# Minibinder design against a bacterial 4-oxalomesaconate hydratase

Target sequence: MDKKKSLVVIAAHTGDYVWRCAGAIALHAELGWRVSVICLSYGERGEAAKLFAEPGMTQPRAREMRKIEAEKAAKVLGADIHFFDGDDYCLHTDEAMLDRAVAILRDLQADVILTHTRDDPGNIDHEVAARFALEARMSSQAVGRSGGTAIGAPHLHGMTIGAPQVYSFEPHQSELCSFKPDTLLDITSVWEKKWAAIQCIPSQPLMWDYYRNMAIQRGAVARGRPKYAEAFQRLFPSTVNELPT

Starting binder: SSPAEIREEMLRLMIERFIEDDGGDDRKALESFIRIIRFYLDEWVRDLSDEEVREMKRRMEEYIEEVLREH

The two are predicted to dock like this:
Amino acid sequence: MDKKKSLVVIAAHTGDYVWRCAGAIALHAELGWRVSVICLSYGERGEAAKLFAEPGMTQPRAREMRKIEAEKAAKVLGADIHFFDGDDYCLHTDEAMLDRAVAILRDLQADVILTHTRDDPGNIDHEVAARFALEARMSSQAVGRSGGTAIGAPHLHGMTIGAPQVYSFEPHQSELCSFKPDTLLDITSVWEKKWAAIQCIPSQPLMWDYYRNMAIQRGAVARGRPKYAEAFQRLFPSTVNELPT
Amino acid sequence: SSPAEIREEMLRLMIERFIEDDGGDDRKALESFIRIIRFYLDEWVRDLSDEEVREMKRRMEEYIEEVLREH
Repeated sequence: MDKKKSLVVIAAHTGDYVWRCAGAIALHAELGWRVSVICLSYGERGEAAKLFAEPGMTQPRAREMRKIEAEKAAKVLGADIHFFDGDDYCLHTDEAMLDRAVAILRDLQADVILTHTRDDPGNIDHEVAARFALEARMSSQAVGRSGGTAIGAPHLHGMTIGAPQVYSFEPHQSELCSFKPDTLLDITSVWEKKWAAIQCIPSQPLMWDYYRNMAIQRGAVARGRPKYAEAFQRLFPSTVNELPT
Repeated sequence: SSPAEIREEMLRLMIERFIEDDGGDDRKALESFIRIIRFYLDEWVRDLSDEEVREMKRRMEEYIEEVLREH
């Protein structure tokens, strides 16, 4: 029985997964992978300046608008999405969030995790999300972690996971984040899906051209010069039977 | 779906969820929220053609008028 491969994105804010890895999401969904996105918060403080330009806007309404943006974008990309309802102006994680993430990782039997760089002095929420992703990965491997038995009860989210690879997706300002990409993903075949997902976020219109230009720049330096690419950095060594060319 | 259709659907959903959450019974609160929606109709259209903007605004205003009549 062939199990579908799975990809889990763990992001601090609802826009992050679109900007940073929508191409990876769409491509893997087209390849038949199960793709799920976890958003720890909605970004209503730091990423919602346009929403608060109207004096009647409130934080709950900004959250709802950001949620709608993210739901539409995830549907365009072919991913499931989970909102953990955290606060984005000092993102904190807790045991309940960790338990939810562990359940998701175990249900999917995650093969790959995408998250932020460990260093991001321009936005501490991204560092919190990156550490949380590693905590969830480690905890999902642990036999004694909550959610029932680790063996023999897959329907209860009790089966531990293996050791999925973790990639950091490219931060907004790579030079601040110790980002040294070692993987360039050709996303040209799914670019229209990424562009449609970007356009689901009218609350951040200045980001549209920024991330289109970033994809073009990464394509320009990739082997074969695809029109669009996304950049990633592995956190763990890859084991291979021969060196790739 | 075109960019205009996506944004129109999103704005309609925002109104629908506002009414669902508050019941639509507070007319002043509804009018305040509609001002926010109209603000976005002006701001979220810079990449759209003049024709797309006119049609989207026409459909949204018709919907808004219906909502205000019903509440």

Every structure and binding outcome here comes from computation, and none from experiment.

## Round 1: I6S/E9F

With I6S/E9F in the binder's first helix, the complex is likely looser than with the starting design, our first template. Binder Ile6 only grazes target Cys200, while Glu9 forms a salt bridge with target Lys72. Phenylalanine cannot keep that charge pair, a plausible cost, but the variant has no reliable pose and the two mutations cannot be separated.

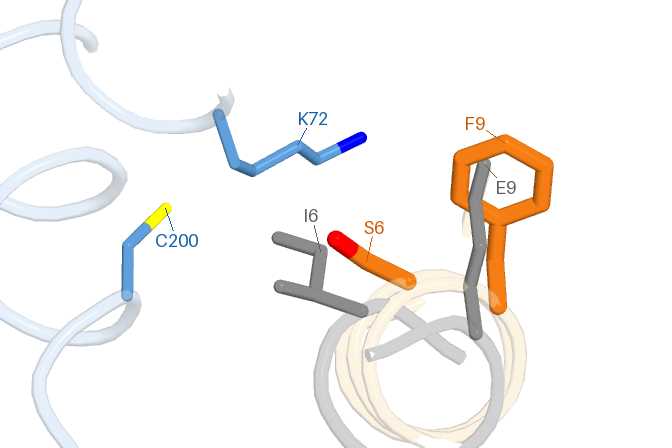
I6S/E9F near target Lys72 and Cys200, with old side chains in gray, new ones in orange and target residues in blue. Dashes in these pictures mark polar contacts in a single prediction; only those that persist from model to model count as bonds in the text.

## Round 2: R12K/F39E/D47E

R12K/F39E/D47E is likely detrimental to binding relative to the template. Binder Arg12 has no steady partner on the target. On the second helix, Phe39 rests against target Glu54 and Asp47 brushes target Trp208. The variant cannot be placed with confidence, so the contacts do not show which mutation is responsible.

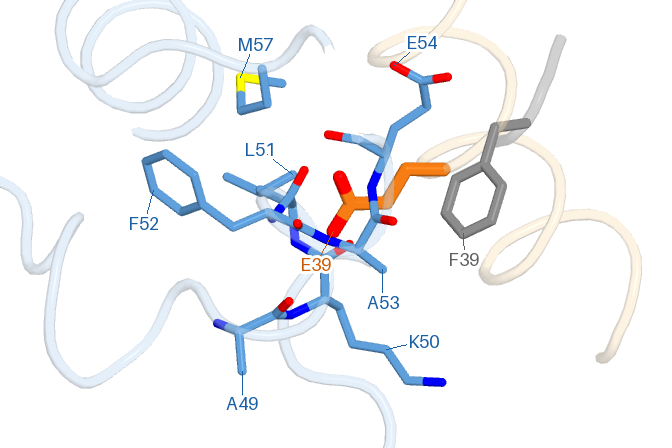
F39E near target Lys50, Leu51 and Glu54, with the variant overlaid on the template's pose.

## Round 3: D47E

As a result of D47E alone, predicted affinity increases. Where the binder's aspartate hardly reaches target Trp208, glutamate packs against target Trp195 and Trp208 and forms a salt bridge with Arg212. The extra methylene probably supplies the reach, outweighing the like charge of nearby target Asp209. Binder Glu43 also gains contact with target Pro205, while Ile36 loses target Met57. D47E enters the template.

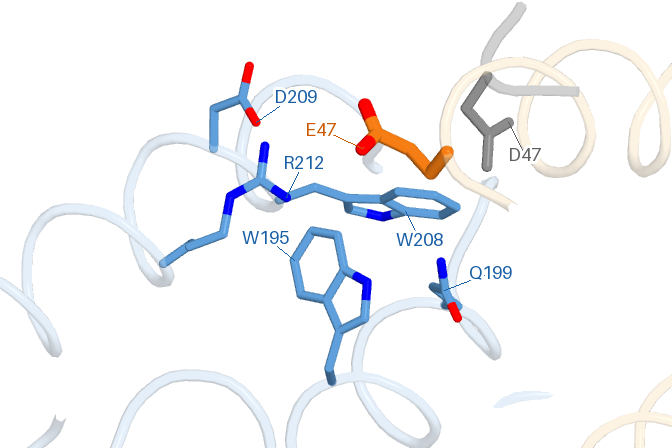
D47E with target Trp195, Trp208, Asp209 and Arg212.

## Round 4: M10I/D25G

The computed verdict on M10I/D25G is detrimental. Binder Met10 lies against target Ile68, Glu69, Lys72 and Cys200, whereas Asp25 sits in a loop without a lasting target contact. A shorter, branched isoleucine might fill the methionine's site less well, but no dependable pose emerges to test that idea.

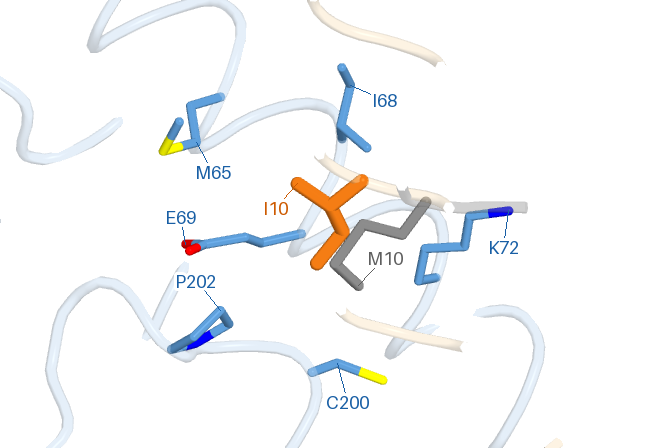
M10I among target Ile68, Glu69, Lys72 and Cys200.

## Round 5: M10I/F18V

M10I/F18V comes out neutral in the prediction. Binder Ile10 keeps target Lys72 and Cys200 but gives up Ile68 and Glu69. Val18 keeps the phenylalanine's contact with target Arg61 and adds Glu64 and Met65. Binder Arg17 picks up target Ile68 and a salt bridge with Glu71, though it also nears the like-charged Lys67. Gains and losses may cancel, and the template stays unchanged.

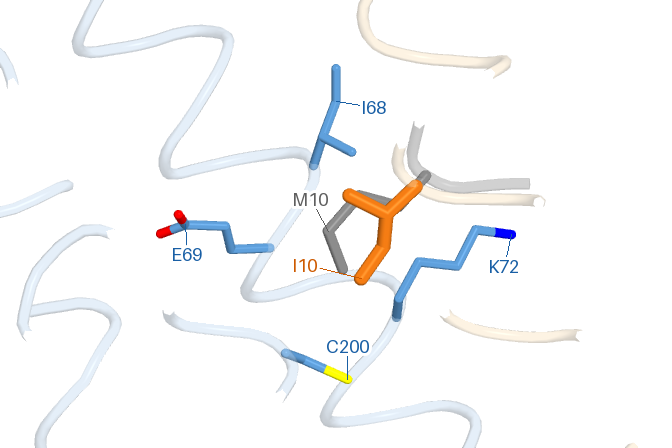
M10I with target Ile68, Glu69, Lys72 and Cys200.

## Round 6: R17Q

The complex with the binder bearing R17Q is likely much looser than with the template. Binder Arg17, on the first helix, packs against target Glu64 and pairs with its charge. Glutamine is shorter and neutral, and the variant lacks a trustworthy pose. With its present set of contacts, the template seems to depend on that salt bridge.

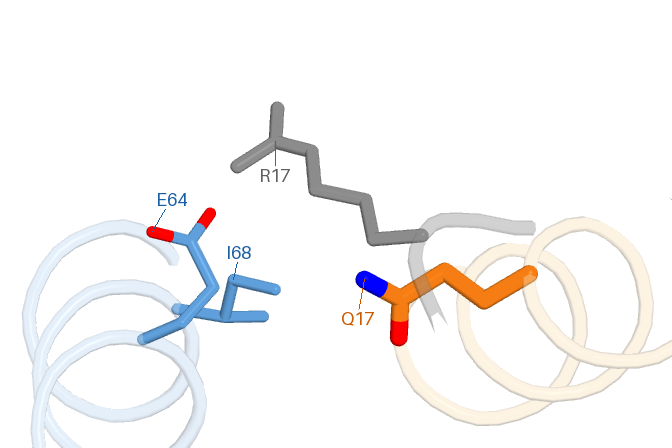
R17Q near target Glu64 and Ile68, with the variant overlaid on the template's pose.

## Round 7: L13D/R17Q/D25G

L13D/R17Q/D25G is likely detrimental to binding. Besides removing the salt bridge to target Glu64, it replaces binder Leu13, which rests on target Ile68, with a small acid, and puts glycine in the loop. The binding mode is uncertain, so any compensating contacts are unknown and no single mutation can be blamed.

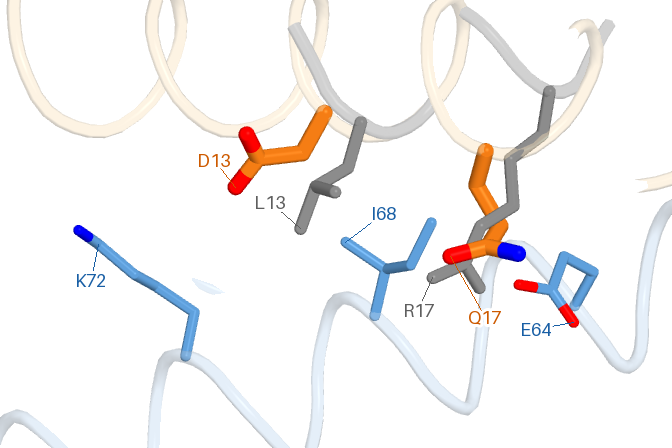
L13D and R17Q near target Glu64, Ile68 and Lys72.

## Round 8: I6L/R17H/F18D

With I6L/R17H/F18D, predicted affinity falls sharply. In the template, binder Ile6 packs on target Val76, Arg17 pairs with target Glu64, and Phe18 lies against target Arg61. Histidine is short and mostly uncharged, and aspartate offers little nonpolar surface. Disturbing these neighbors together may unseat the first helix, although the model gives no firm pose to confirm it.

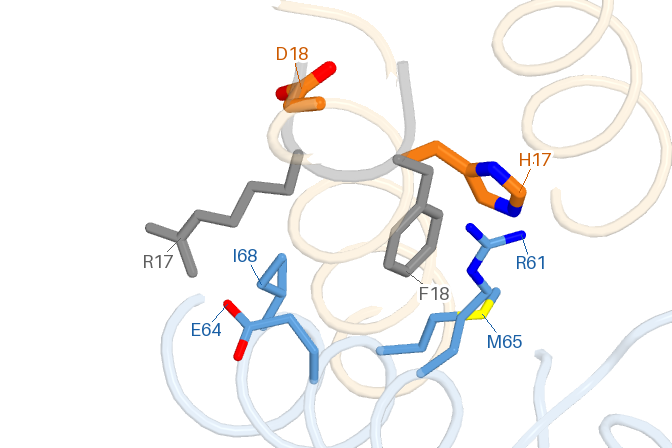
R17H and F18D near target Arg61, Glu64, Met65 and Ile68, with the variant overlaid on the template's pose.

## Round 9: L13D/R17Q/F39E

The computed verdict on L13D/R17Q/F39E is strongly beneficial. Binder Asp13 retains contact with target Ile68 and adds a salt bridge to Lys72, while Gln17 still packs on target Glu64. Binder Glu39 trades the phenylalanine's packing on target Leu51, Glu54 and Ser203 for a salt bridge with Lys50, which both side chains touch. Binder Phe33 gains target Arg61.

Each of these mutations has appeared in a losing variant, so the combination seems to matter. Acids paired with target lysines on both binder helices may make the arginine's salt bridge dispensable. All three join the template.

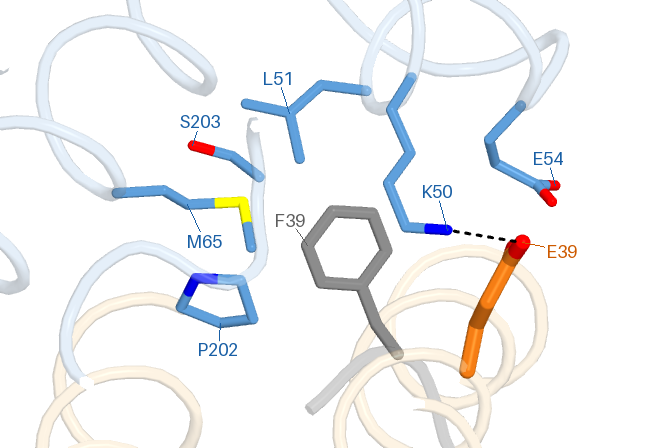
F39E with target Lys50, Leu51, Glu54 and Ser203.

## Round 10: I36V/E43L

I36V/E43L, both on the second helix, is a predicted loss. Binder Val36 touches target Glu54 as isoleucine does. Leu43 keeps the glutamate's contact with target Pro205 and adds Pro202 and Trp208. Binder Ser32 gains a hydrogen bond to the backbone of target Gly56, and Glu47 replaces Leu48 against target Gln199. These mostly favorable-looking changes do not explain the result.

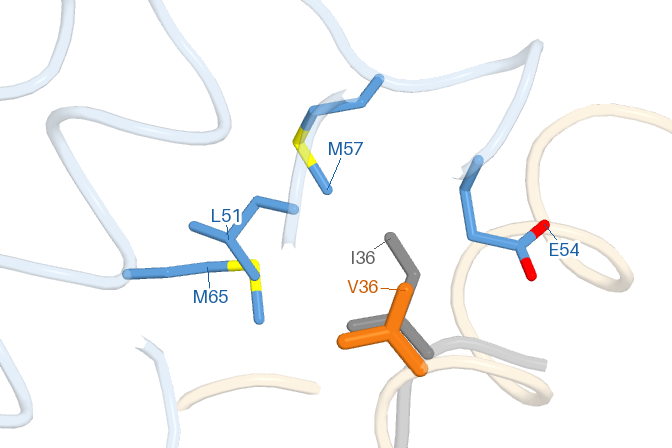
I36V near target Leu51, Glu54, Met57 and Met65.

## Round 11: F33L

The complex with the binder bearing F33L is likely far looser than with the template. Binder Phe33, on the second helix, packs against target Arg61 and Met65, and the leucine variant finds no convincing pose. Leucine has neither a flat ring nor a polar group with which to engage arginine, so hydrophobicity alone may be insufficient here.

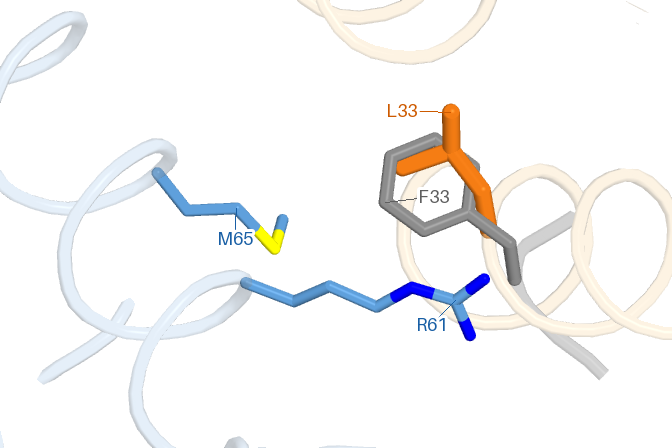
F33L near target Arg61 and Met65.

## Round 12: I36V

On its own, I36V is likely very detrimental to binding. Binder Ile36 packs on target Glu54, and trimming one methyl group leaves the complex without a well-defined pose. That contact hardly accounts for so large an effect. The drop is milder in round 10, which suggests that Leu43 cushions it.

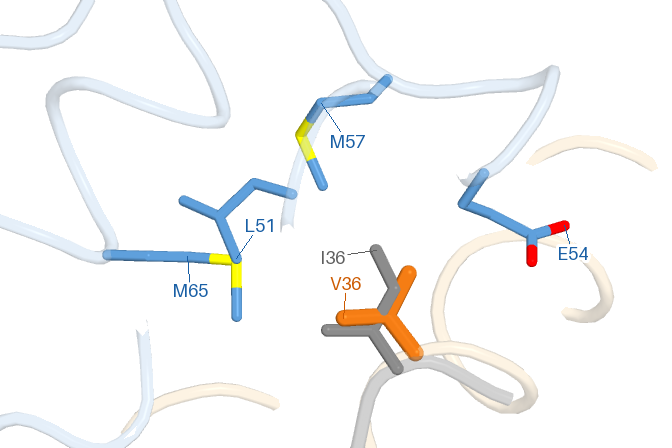
I36V near target Leu51, Glu54, Met57 and Met65.

## Round 13: A29E/I36V/E43L

As a result of A29E/I36V/E43L, predicted affinity decreases. Binder Glu29 forms a salt bridge with target Arg61 where alanine has no steady contact, and Val36 extends from target Glu54 to Met57 and Met65. However, Leu43 only skims target Pro202 and Pro205. On the first helix, Ile6 loses target Val76, and Glu9 loses target Lys72 and Lys75. The binder may be shifting toward one end of the site at the expense of the other.

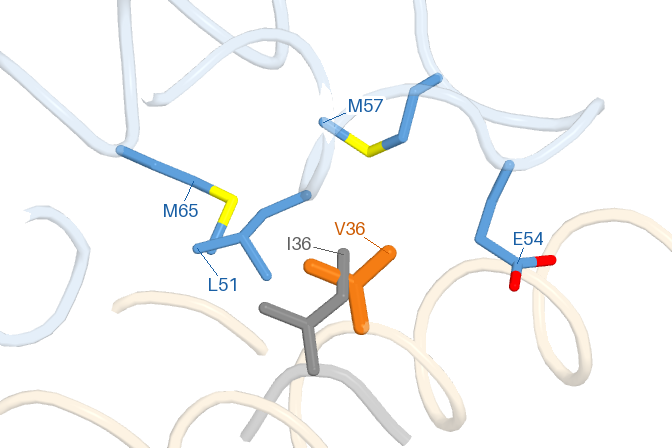
I36V with target Leu51, Glu54, Met57 and Met65.

## Round 14: D25G/E43L/S49D

The computed verdict on D25G/E43L/S49D is beneficial. Binder Leu43 again broadens the glutamate's contact with target Pro205 to include Pro202 and Trp208, a nonpolar patch that should suit leucine. Loop positions 25 and 49 make no steady target contact before or after, and binder Glu39 loses its packing on target Lys50. Leu43 offers the most visible explanation, but its effect is not isolated. All three mutations are carried forward.

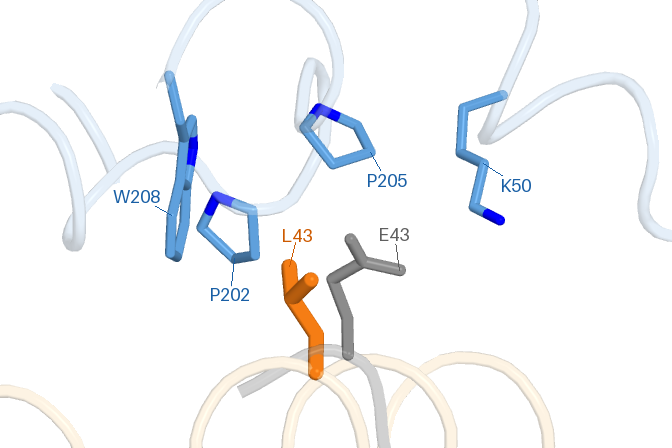
E43L with target Pro202, Pro205 and Trp208.

## Round 15: R35M

R35M is a predicted loss. Binder Arg35, on the second helix, both packs against target Glu54 and forms a salt bridge with it, whereas methionine makes only glancing contact. A long side chain without the positive charge apparently cannot hold this acidic loop residue.

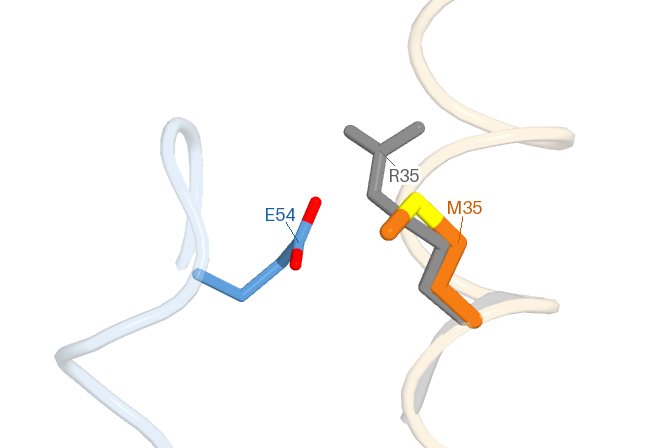
R35M beside target Glu54.

## Round 16: R7L/I36V

The complex with the binder bearing R7L/I36V is likely tighter than with the template. At binder position 7, a hydrogen bond to target Gln199 gives way to leucine packing on Cys200. Val36 keeps target Glu54. Binder Pro3 loses target Ala196, Met10 loses target Ile68, and Ser32 loses its hydrogen bond to the backbone of target Pro55.

Given the earlier results with I36V, the new hydrophobic contact is the more plausible source of the gain, although the template has also changed since then. Both mutations are kept.

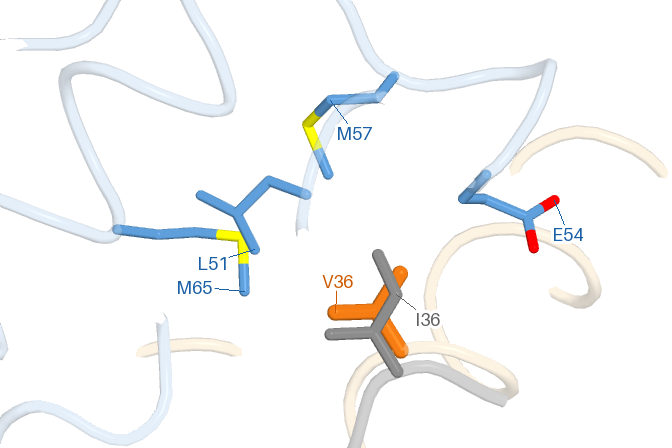
I36V near target Leu51, Glu54, Met57 and Met65.

## Round 17: R35E/I37L/E47Y

R35E/I37L/E47Y is likely very detrimental to binding. Binder Glu35 still touches target Glu54, but like charges replace the salt bridge, and Ser32 loses its hydrogen bond to that residue. Position 37 grazes target Met65 either way. Binder Glu47 by now barely reaches target Trp208, whereas Tyr47 packs on Trp195 and Trp208 and hydrogen-bonds to Asp209. Binder Val36 adds target Met57 and Met65. The charge reversal is the leading suspect, in keeping with R35M.

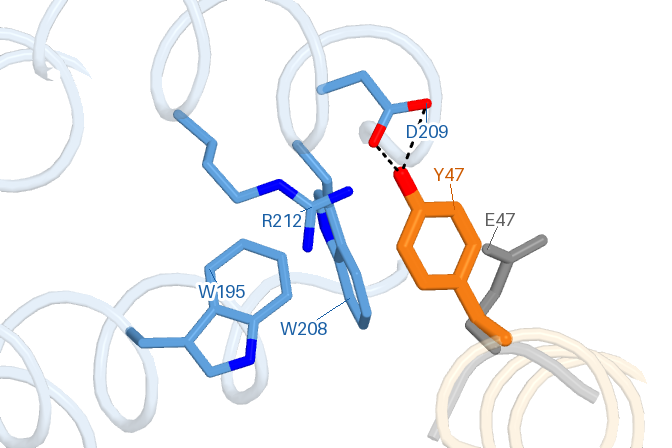
E47Y with target Trp195, Trp208, Asp209 and Arg212.

## Round 18: F33E

With F33E, predicted affinity holds. Binder Glu33 keeps the contact with target Met65 and replaces ring packing on Arg61 with a salt bridge, while binder Asp21 loses its own bridge to that arginine. Target Arg61 also gains hydrogen bonds from binder Gln17 and the Met14 backbone, and Gln17 makes one to target Glu64. This looks like an even exchange, and the template retains Phe33.

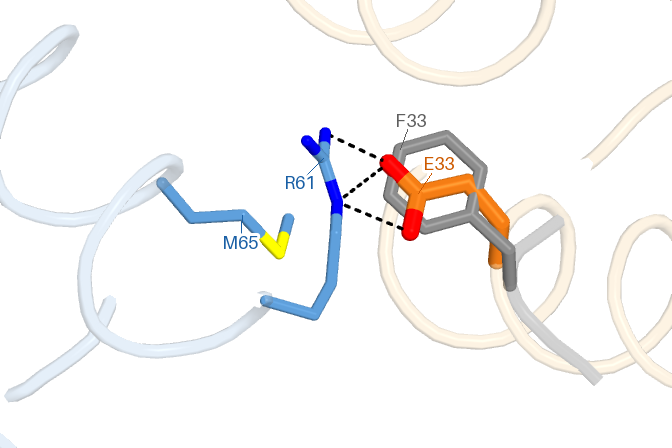
F33E with target Arg61 and Met65.

## The final design

The best design carries R7L/L13D/R17Q/D25G/I36V/F39E/E43L/D47E/S49D. It is predicted to bind far better than the starting binder, with a confidently modelled interface.

Final sequence: SSPAEILEEMLRDMIEQFIEDDGGGDRKALESFIRVIREYLDLWVRELDDEEVREMKRRMEEYIEEVLREH

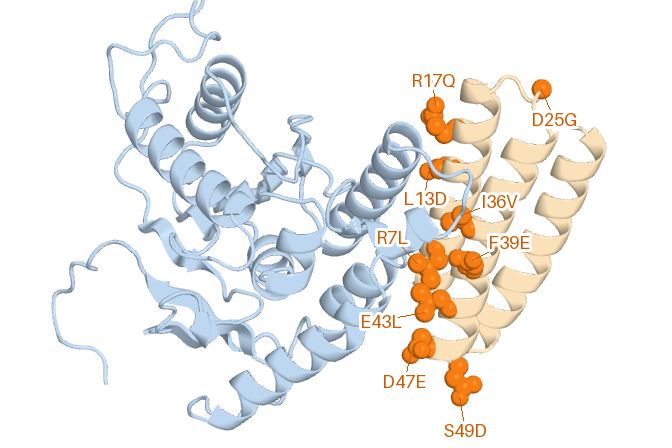
The final complex, with the target in pale blue, the binder in pale orange and side chains that differ from the start as orange spheres.

## What the target wants

The predictions favor two helices that combine nonpolar packing with matched charges. On the binder's first helix, hydrophobic Ile6, Leu7, Met10 and Met14 cover target Val76, Cys200, Ile68 and Met65. Acids at binder positions 9 and 13 meet target Lys72, with Glu9 also reaching Lys75. Binder Phe18 and Asp21 engage target Arg61.

On the second helix, the models favor a positive side chain at 35 for target Glu54, and an aromatic ring or an acid at 33 for target Arg61. Binder Tyr40, Leu43 and Trp44 pack around target Pro202, with Tyr40 hydrogen-bonding to target Glu69 and Trp44 to the backbone of Gln199. Tyr40 and Trp44 are never mutated, so their importance is inferred from contacts. Glu39 and Glu47 enter with predicted gains, but neither is a main contact in the final model.

The predictions argue against leucine at binder position 33 and against removing or reversing the charge at 35. R17Q and I36V each fare badly alone and succeed only in particular combinations, so neither should be copied without its accompanying mutations.